Q: What is the target, and where does the binder sit?

A: It is an HPt (histidine phosphotransfer) domain-containing protein from Spirochaetales, possibly just one domain of it. A nanobody is modelled against a mostly helical surface with both hydrophobic and polar side chains. All structures here are computed, so every effect on binding is a prediction, not a measurement.

Q: The target sequence is MTGNMGKYNWEASAAQIGLAEIVFKRMVEIFIRETEADLKKLEQSCDLGDSEEIVLTAHHIKGAALNMEFNKLAQAAKNLENEARQGKLESAARSRAIIETELVEIRHSLS

The starting nanobody is QVQLQESGGGLVQPGGSLRLSCAASGTILSNSSVGWYRQAPGKERELVASIFRYGGTVYAESVEGRFTISRDNVKNTLYLQMNSLKPEDTAMYYCRDNYRLSWGQGTQVTVSS

The two are predicted to dock like this:
Amino acid sequence: MTGNMGKYNWEASAAQIGLAEIVFKRMVEIFIRETEADLKKLEQSCDLGDSEEIVLTAHHIKGAALNMEFNKLAQAAKNLENEARQGKLESAARSRAIIETELVEIRHSLS
Amino acid sequence: QVQLQESGGGLVQPGGSLRLSCAASGTILSNSSVGWYRQAPGKERELVASIFRYGGTVYAESVEGRFTISRDNVKNTLYLQMNSLKPEDTAMYYCRDNYRLSWGQGTQVTVSS
């Protein structure tokens, strides 16, 4: 539980781009909501076997995560993108689960 | 090849308004998180405003209520409406496609008497 409390320093992250901490936290809330929407698309795309849509959605999650400097989430999205291109669906499911776990940790760190 | 071209900068008096544009090619802005950044002389580049893929927006505290970010999906163009401009808004303004991590060339905004 407590390991992730030291993982994110919202004050430092906000300062890197010139934002007040409370404004940066609003940006994190938007990121969470949008990534949750993308995760629902991934679930549907995985169920349908739509590799092109999986690749596209993973690419978008990766970019958004890199912009927020959520590097572990971004790496999982990069892995998912690559695995989907290669048809490695079991590895892709694992990468998707990592994204979900990191998103939960980010949400908890806001509290 | 992502190409981002900013325009609309210039010299304006305090209290004035400008509208910046960022025309994009090689990427579709409606599928991206995109934003405006600025850099004043001797300062670090800082976020001014972002608009996310699904329409959420964020503004720096110093510009909230005065600046409005928007996106025209038909023209594939990002806008920044800047009202009630202050001398401290003087900077080079850049647009950025946050998903592709691409920058434009910049457009200068100078707010001076």

With each chain numbered sequentially, not by an antibody scheme, what does S33W do?

A: It makes a better predicted binder and becomes the current lead. Ser33 in CDR1 has no steady contact, whereas Trp33 packs against the target's Ala64, Asn67 and Met68. The large indole probably fills space that serine leaves empty, outweighing a few contacts lost elsewhere.

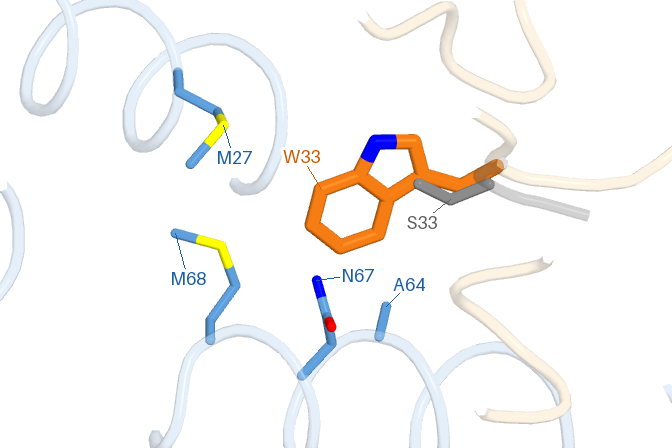
S33W beside target Met27, Ala64, Asn67 and Met68, with the old side chain gray, the new one orange and target residues blue. The close-ups each come from a single predicted structure, whose polar contacts are dashed; the discussion ignores those that don't recur across predictions.

Q: What about F52Y/Y59N/R96A/Y99F?

A: That variant is a far poorer predicted binder. In CDR2, Tyr52 keeps Phe52's contacts with target Ile30 and Glu34 but loses Met27 and Phe31, while position 59 stays peripheral. In CDR3, Ala96 cannot make arginine's hydrogen bond to target Asn67, and Phe99 shifts from His60 and Ala64 to His59 and Gly63. Framework Leu47 also loses its backbone bond to target Ile17. No single change can be blamed.

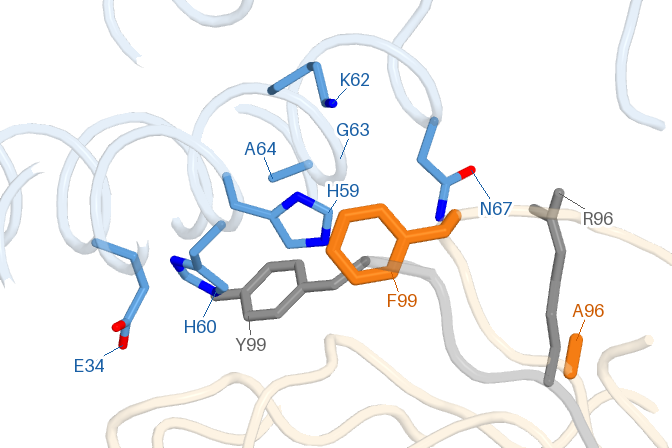
Y99F and R96A near target His59, His60, Gly63, Ala64 and Asn67.

Q: And Y99D alone?

A: Predicted binding is about the same, so Tyr99 stays. Tyrosine rests on the target's His60 and Ala64; aspartate gives up Ala64 but hydrogen-bonds to His60. The polar bond may offset the lost packing.

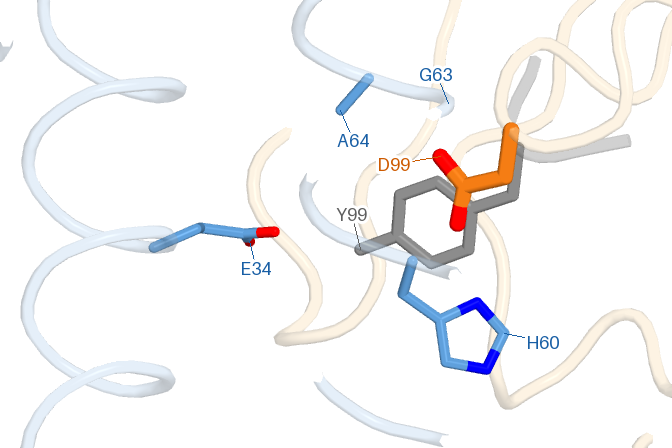
Y99D with target His60, Gly63 and Ala64.

Q: How does V58I fare?

A: It is a better predicted binder, and Ile58 joins Trp33 in the current lead. Val58 in CDR2 packs only against target Met27, while isoleucine also reaches Arg26 and Ile30. One extra carbon seems to cover more of this largely hydrophobic stretch of helix.

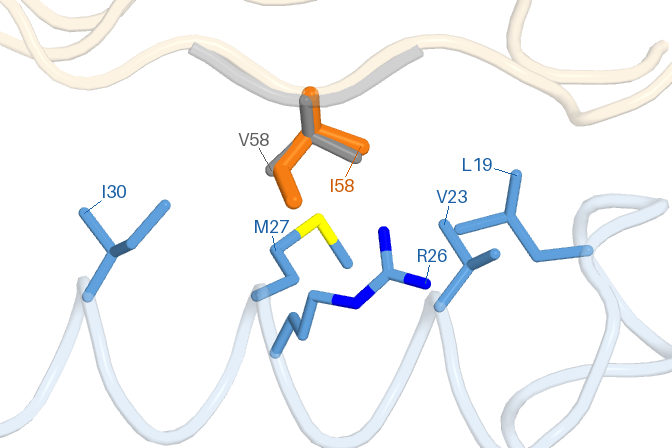
V58I alongside target Arg26, Met27 and Ile30.

Q: What comes of Y59A/R96N/Y99F/L101D?

A: A poorer predicted binder results. Position 59 only grazes the target either way. Asn96 loses the hydrogen bond to target Asn67, Phe99 trades His60 and Ala64 for Gly63, and Asp101 abandons leucine's packing on Leu66 and Asn67. Binder Leu47 again leaves Ile17. Trp33 gains a hydrogen bond to target Glu34, but that apparently cannot make up for the combined losses.

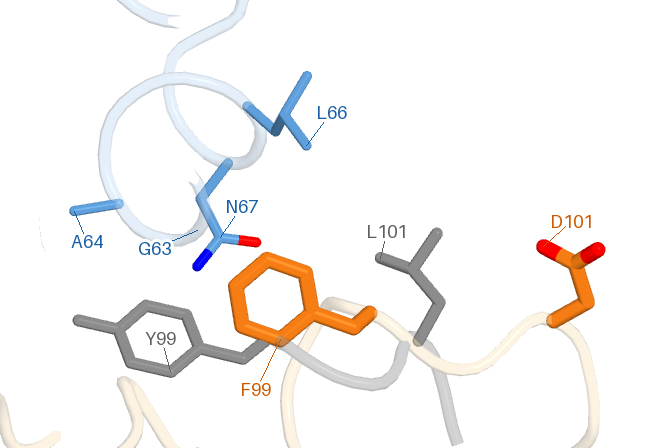
Y99F and L101D near target Gly63, Ala64, Leu66 and Asn67, with the old binder laid onto the new pose.

Q: How about F52Y/Y54F/Y59H/L101W?

A: This is a much poorer predicted binder, with no reliable placement on the target. In the current lead, Phe52 sits against target Met27, Ile30, Phe31 and Glu34, and Tyr54 hydrogen-bonds to Asp38. The changes add a hydroxyl in that mostly hydrophobic patch and remove one near the acid. They also enlarge position 101 and alter the peripheral 59, so the cause is unresolved.

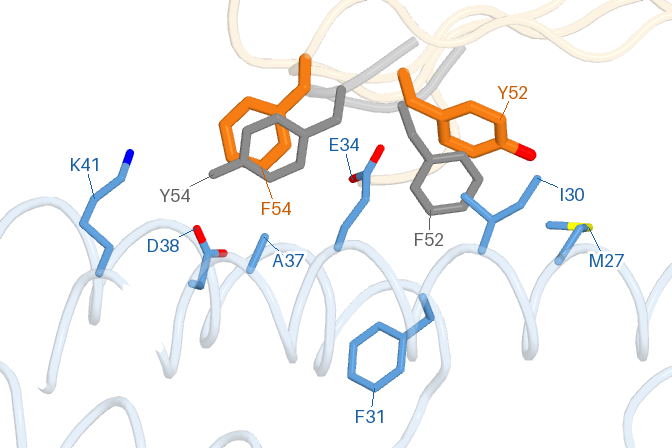
F52Y and Y54F with target Met27, Ile30, Phe31, Glu34 and Asp38.

Q: What does F52L do by itself?

A: It gives a far poorer predicted binder, and no dependable pose emerges. Leucine is still hydrophobic, so greasiness alone appears insufficient. The patch around target Met27, Ile30 and Phe31 probably needs the breadth and flat shape of phenylalanine's ring.

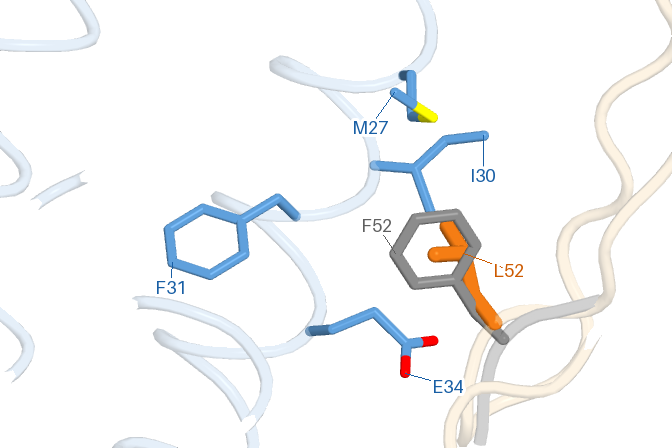
F52L by target Met27, Ile30, Phe31 and Glu34, with the variant laid onto the earlier design's pose.

Q: And Y54T/Y99L?

A: The pair makes a much poorer predicted binder, whose position on the target is uncertain. Tyr54 lies along target Glu34 and Ala37 and bonds to Asp38, a reach threonine probably cannot match. Tyr99's ring against target His60 and Ala64 goes too, so this variant alone cannot separate the effects.

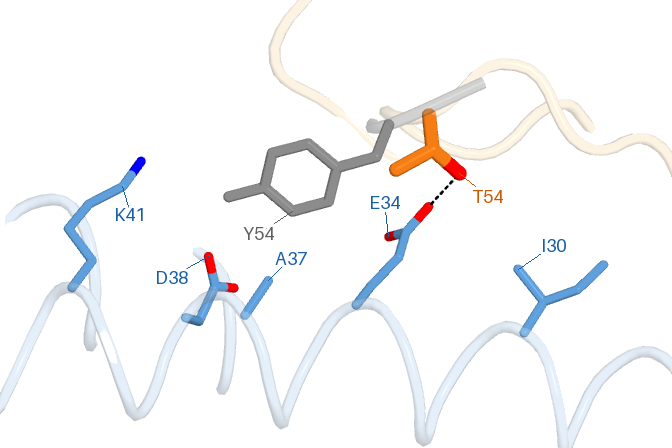
Y54T next to target Glu34, Ala37 and Asp38.

Q: What happens with G56S/R100Y?

A: The variant is a better predicted binder, and both changes enter the current lead. Gly56 in CDR2 hardly meets the target, but serine packs against Ile30 and hydrogen-bonds to Arg33. In CDR3, Tyr100 replaces arginine's hydrogen bond to target His59 with packing against it. Binder Ile58 also reaches Val23. Either change, or both, could supply the gain.

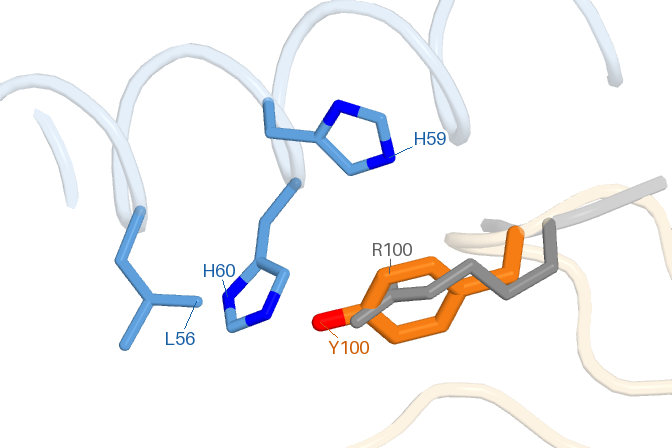
R100Y with target Leu56, His59 and His60.

Q: What about W33S/S56A?

A: It is a poorer predicted binder. Ser33 gives up the tryptophan's contacts, which in the current lead span target Met27, Ala64, Asn67 and Met68. Ala56 still meets Ile30 but has no hydroxyl for Arg33. Given the earlier effect of S33W alone, losing the indole probably accounts for at least part of the drop.

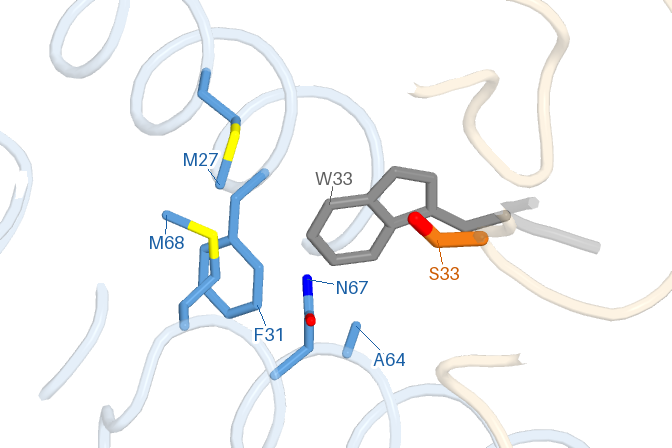
W33S opposite target Met27, Ala64, Asn67 and Met68.

Q: How does F52V do?

A: Valine there yields a far poorer predicted binder, without a trustworthy pose. Smaller than leucine and branched near the backbone, it presumably cannot span target Met27, Ile30 and Glu34 as phenylalanine does.

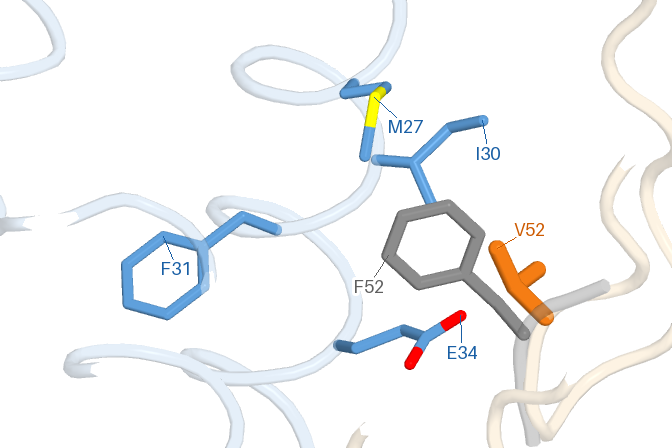
F52V facing target Met27, Ile30, Phe31 and Glu34.

Q: And W33A?

A: It too is a much poorer predicted binder. Ala33 makes no lasting contact, leaving the target's Met27, Ala64, Asn67 and Met68 without the indole. This single change supports the need for bulk here, although the contacts do not explain why it costs more than W33S/S56A.

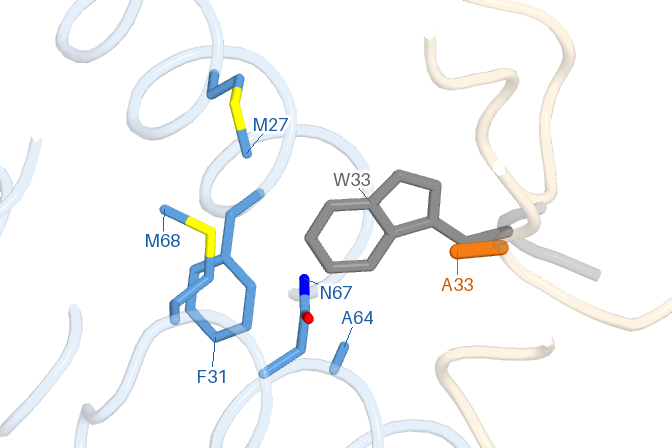
W33A with target Met27, Ala64, Asn67 and Met68.

Q: What is the effect of W33M/T57M/I58Q/Y100R?

A: The result is a far poorer predicted binder that cannot be placed with confidence. A flexible methionine replaces the rigid indole, and polar glutamine replaces Ile58 against target Val23, Arg26, Met27 and Ile30. Tyr100's ring on target His59 also goes, while Thr57 has little contact to lose. Reduced hydrophobic packing is a plausible cause, but the shares are unknown.

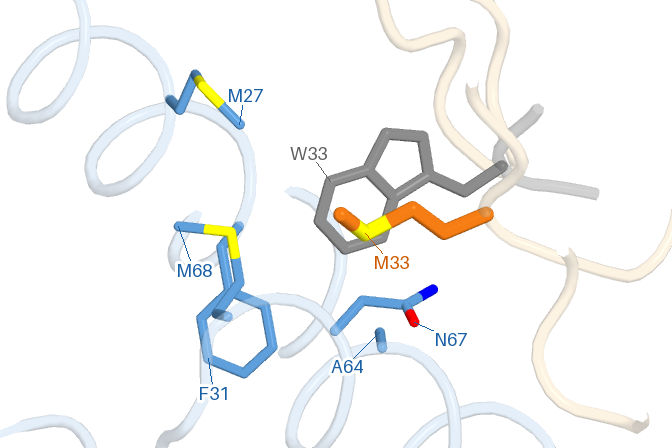
W33M near target Met27, Ala64, Asn67 and Met68.

Q: What does Y99L do alone?

A: It is neither a better nor a poorer predicted binder to any clear degree, and Tyr99 remains. Leucine keeps the packing on target His60 and Ala64 and adds Gly63. The position seems tolerant, which points to Y54T as the likelier problem in the earlier pair.

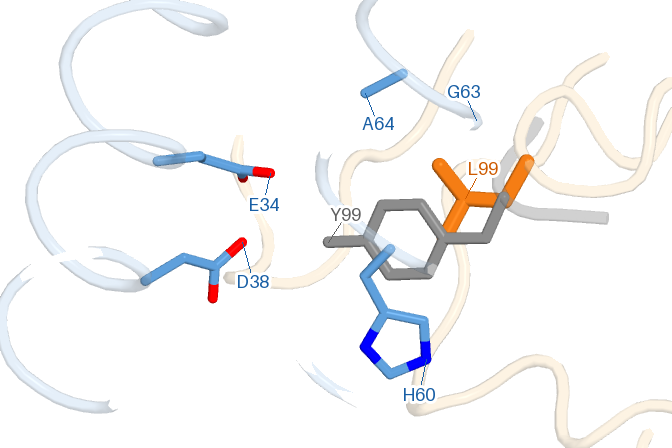
Y99L beside target His60, Gly63 and Ala64.

Q: How about R53Y?

A: That makes a much poorer predicted binder. Arg53 in CDR2 forms a salt bridge with target Asp38 and a hydrogen bond to His60. Tyrosine keeps the backbone bond to Glu34 and packs against His60, but loses both side-chain bonds. Their value apparently exceeds any repulsion between the arginine and the target's nearby Lys41.

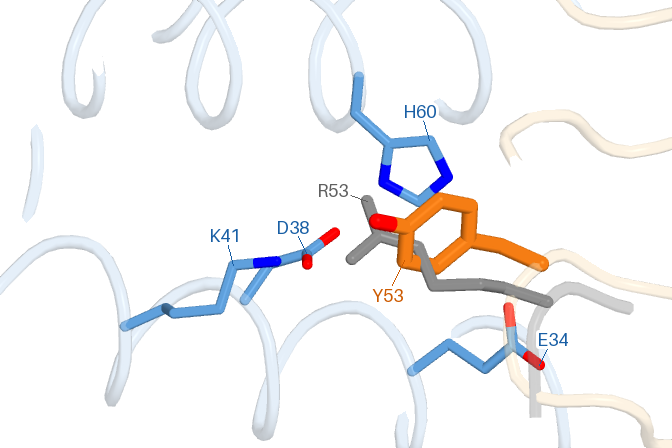
R53Y among target Glu34, Asp38, Lys41 and His60.

Q: And I28R/S32T/T57I/Y99D?

A: Together they give a better predicted binder, which becomes the current lead. In CDR1, position 28 has no steady contact before or after, and Thr32 just brushes target His60. Ile57 loses threonine's faint touch on Ile30. Asp99 hydrogen-bonds to His60, which also gains a backbone bond from binder Asn31 and packing from Arg53, while binder Leu47 reaches Met27. A closer fit around His60 may help, but Y99D alone made little difference earlier, so no one change earns the credit.

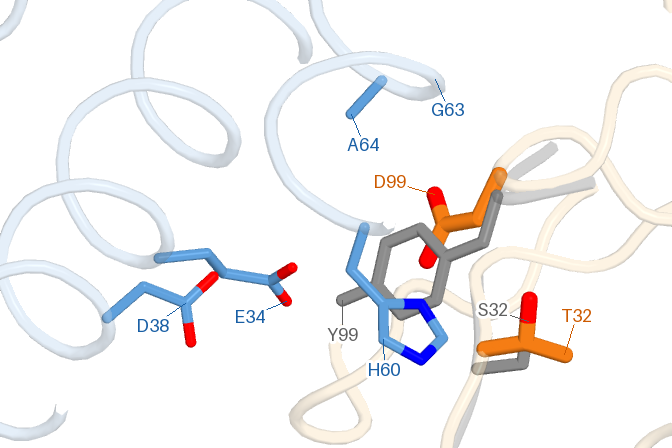
Y99D and S32T around target His60, Gly63 and Ala64.

Q: What comes of F52E/Y100Q?

A: It is a far poorer predicted binder, with no convincing pose. Glutamate would put a negative charge by the target's hydrophobic Met27 and Ile30 and its acidic Glu34. Glutamine removes the ring lying against target His59 and His60. The other results at position 52 make F52E the main suspect, though it is not isolated.

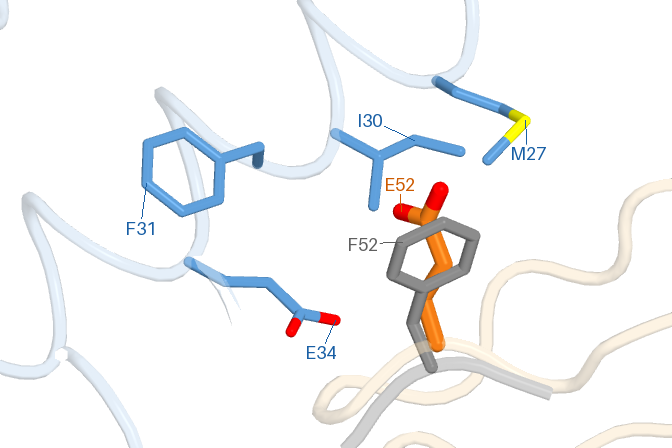
F52E near target Met27, Ile30, Phe31 and Glu34, with the variant laid onto the earlier design's pose.

Q: Which design is best overall?

A: The one carrying I28R/S32T/S33W/G56S/T57I/V58I/Y99D/R100Y. It is a far better predicted binder than the start, with a confidently modelled interface.

Its sequence is QVQLQESGGGLVQPGGSLRLSCAASGTRLSNTWVGWYRQAPGKERELVASIFRYGSIIYAESVEGRFTISRDNVKNTLYLQMNSLKPEDTAMYYCRDNDYLSWGQGTQVTVSS

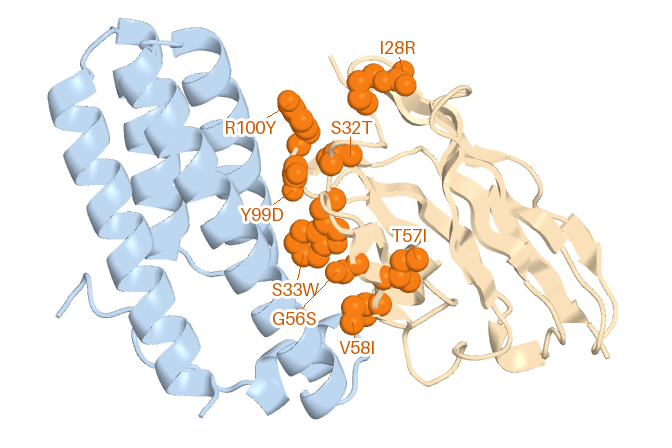
The whole final complex, with the target pale blue, the binder pale orange and side chains that differ from the start as orange spheres.

Q: What does this target want from a binder?

A: The predictions favor hydrophobic packing around the target's Met27: a bulky Trp33 reaching across to Ala64, Asn67 and Met68, with Phe52 and Ile58 covering Ile30. Beside that core, they favor a positive Arg53 paired with target Asp38, and probably a long, hydrogen-bonding Tyr54.

Support is less direct for a small Ser56 by target Ile30 and an aromatic Tyr100 by His59. The same goes for keeping Arg96's bond to Asn67, Leu101 against Leu66, and Leu47's backbone bond to Ile17. Position 99 accepts tyrosine, leucine or aspartate against target His60.

The predictions argue against shrinking Trp33, replacing Phe52 even with leucine or valine, and giving up Arg53's salt bridge. Polar replacements at 52, 58 and 101 appear only in poorer combinations, so they too are best treated with caution.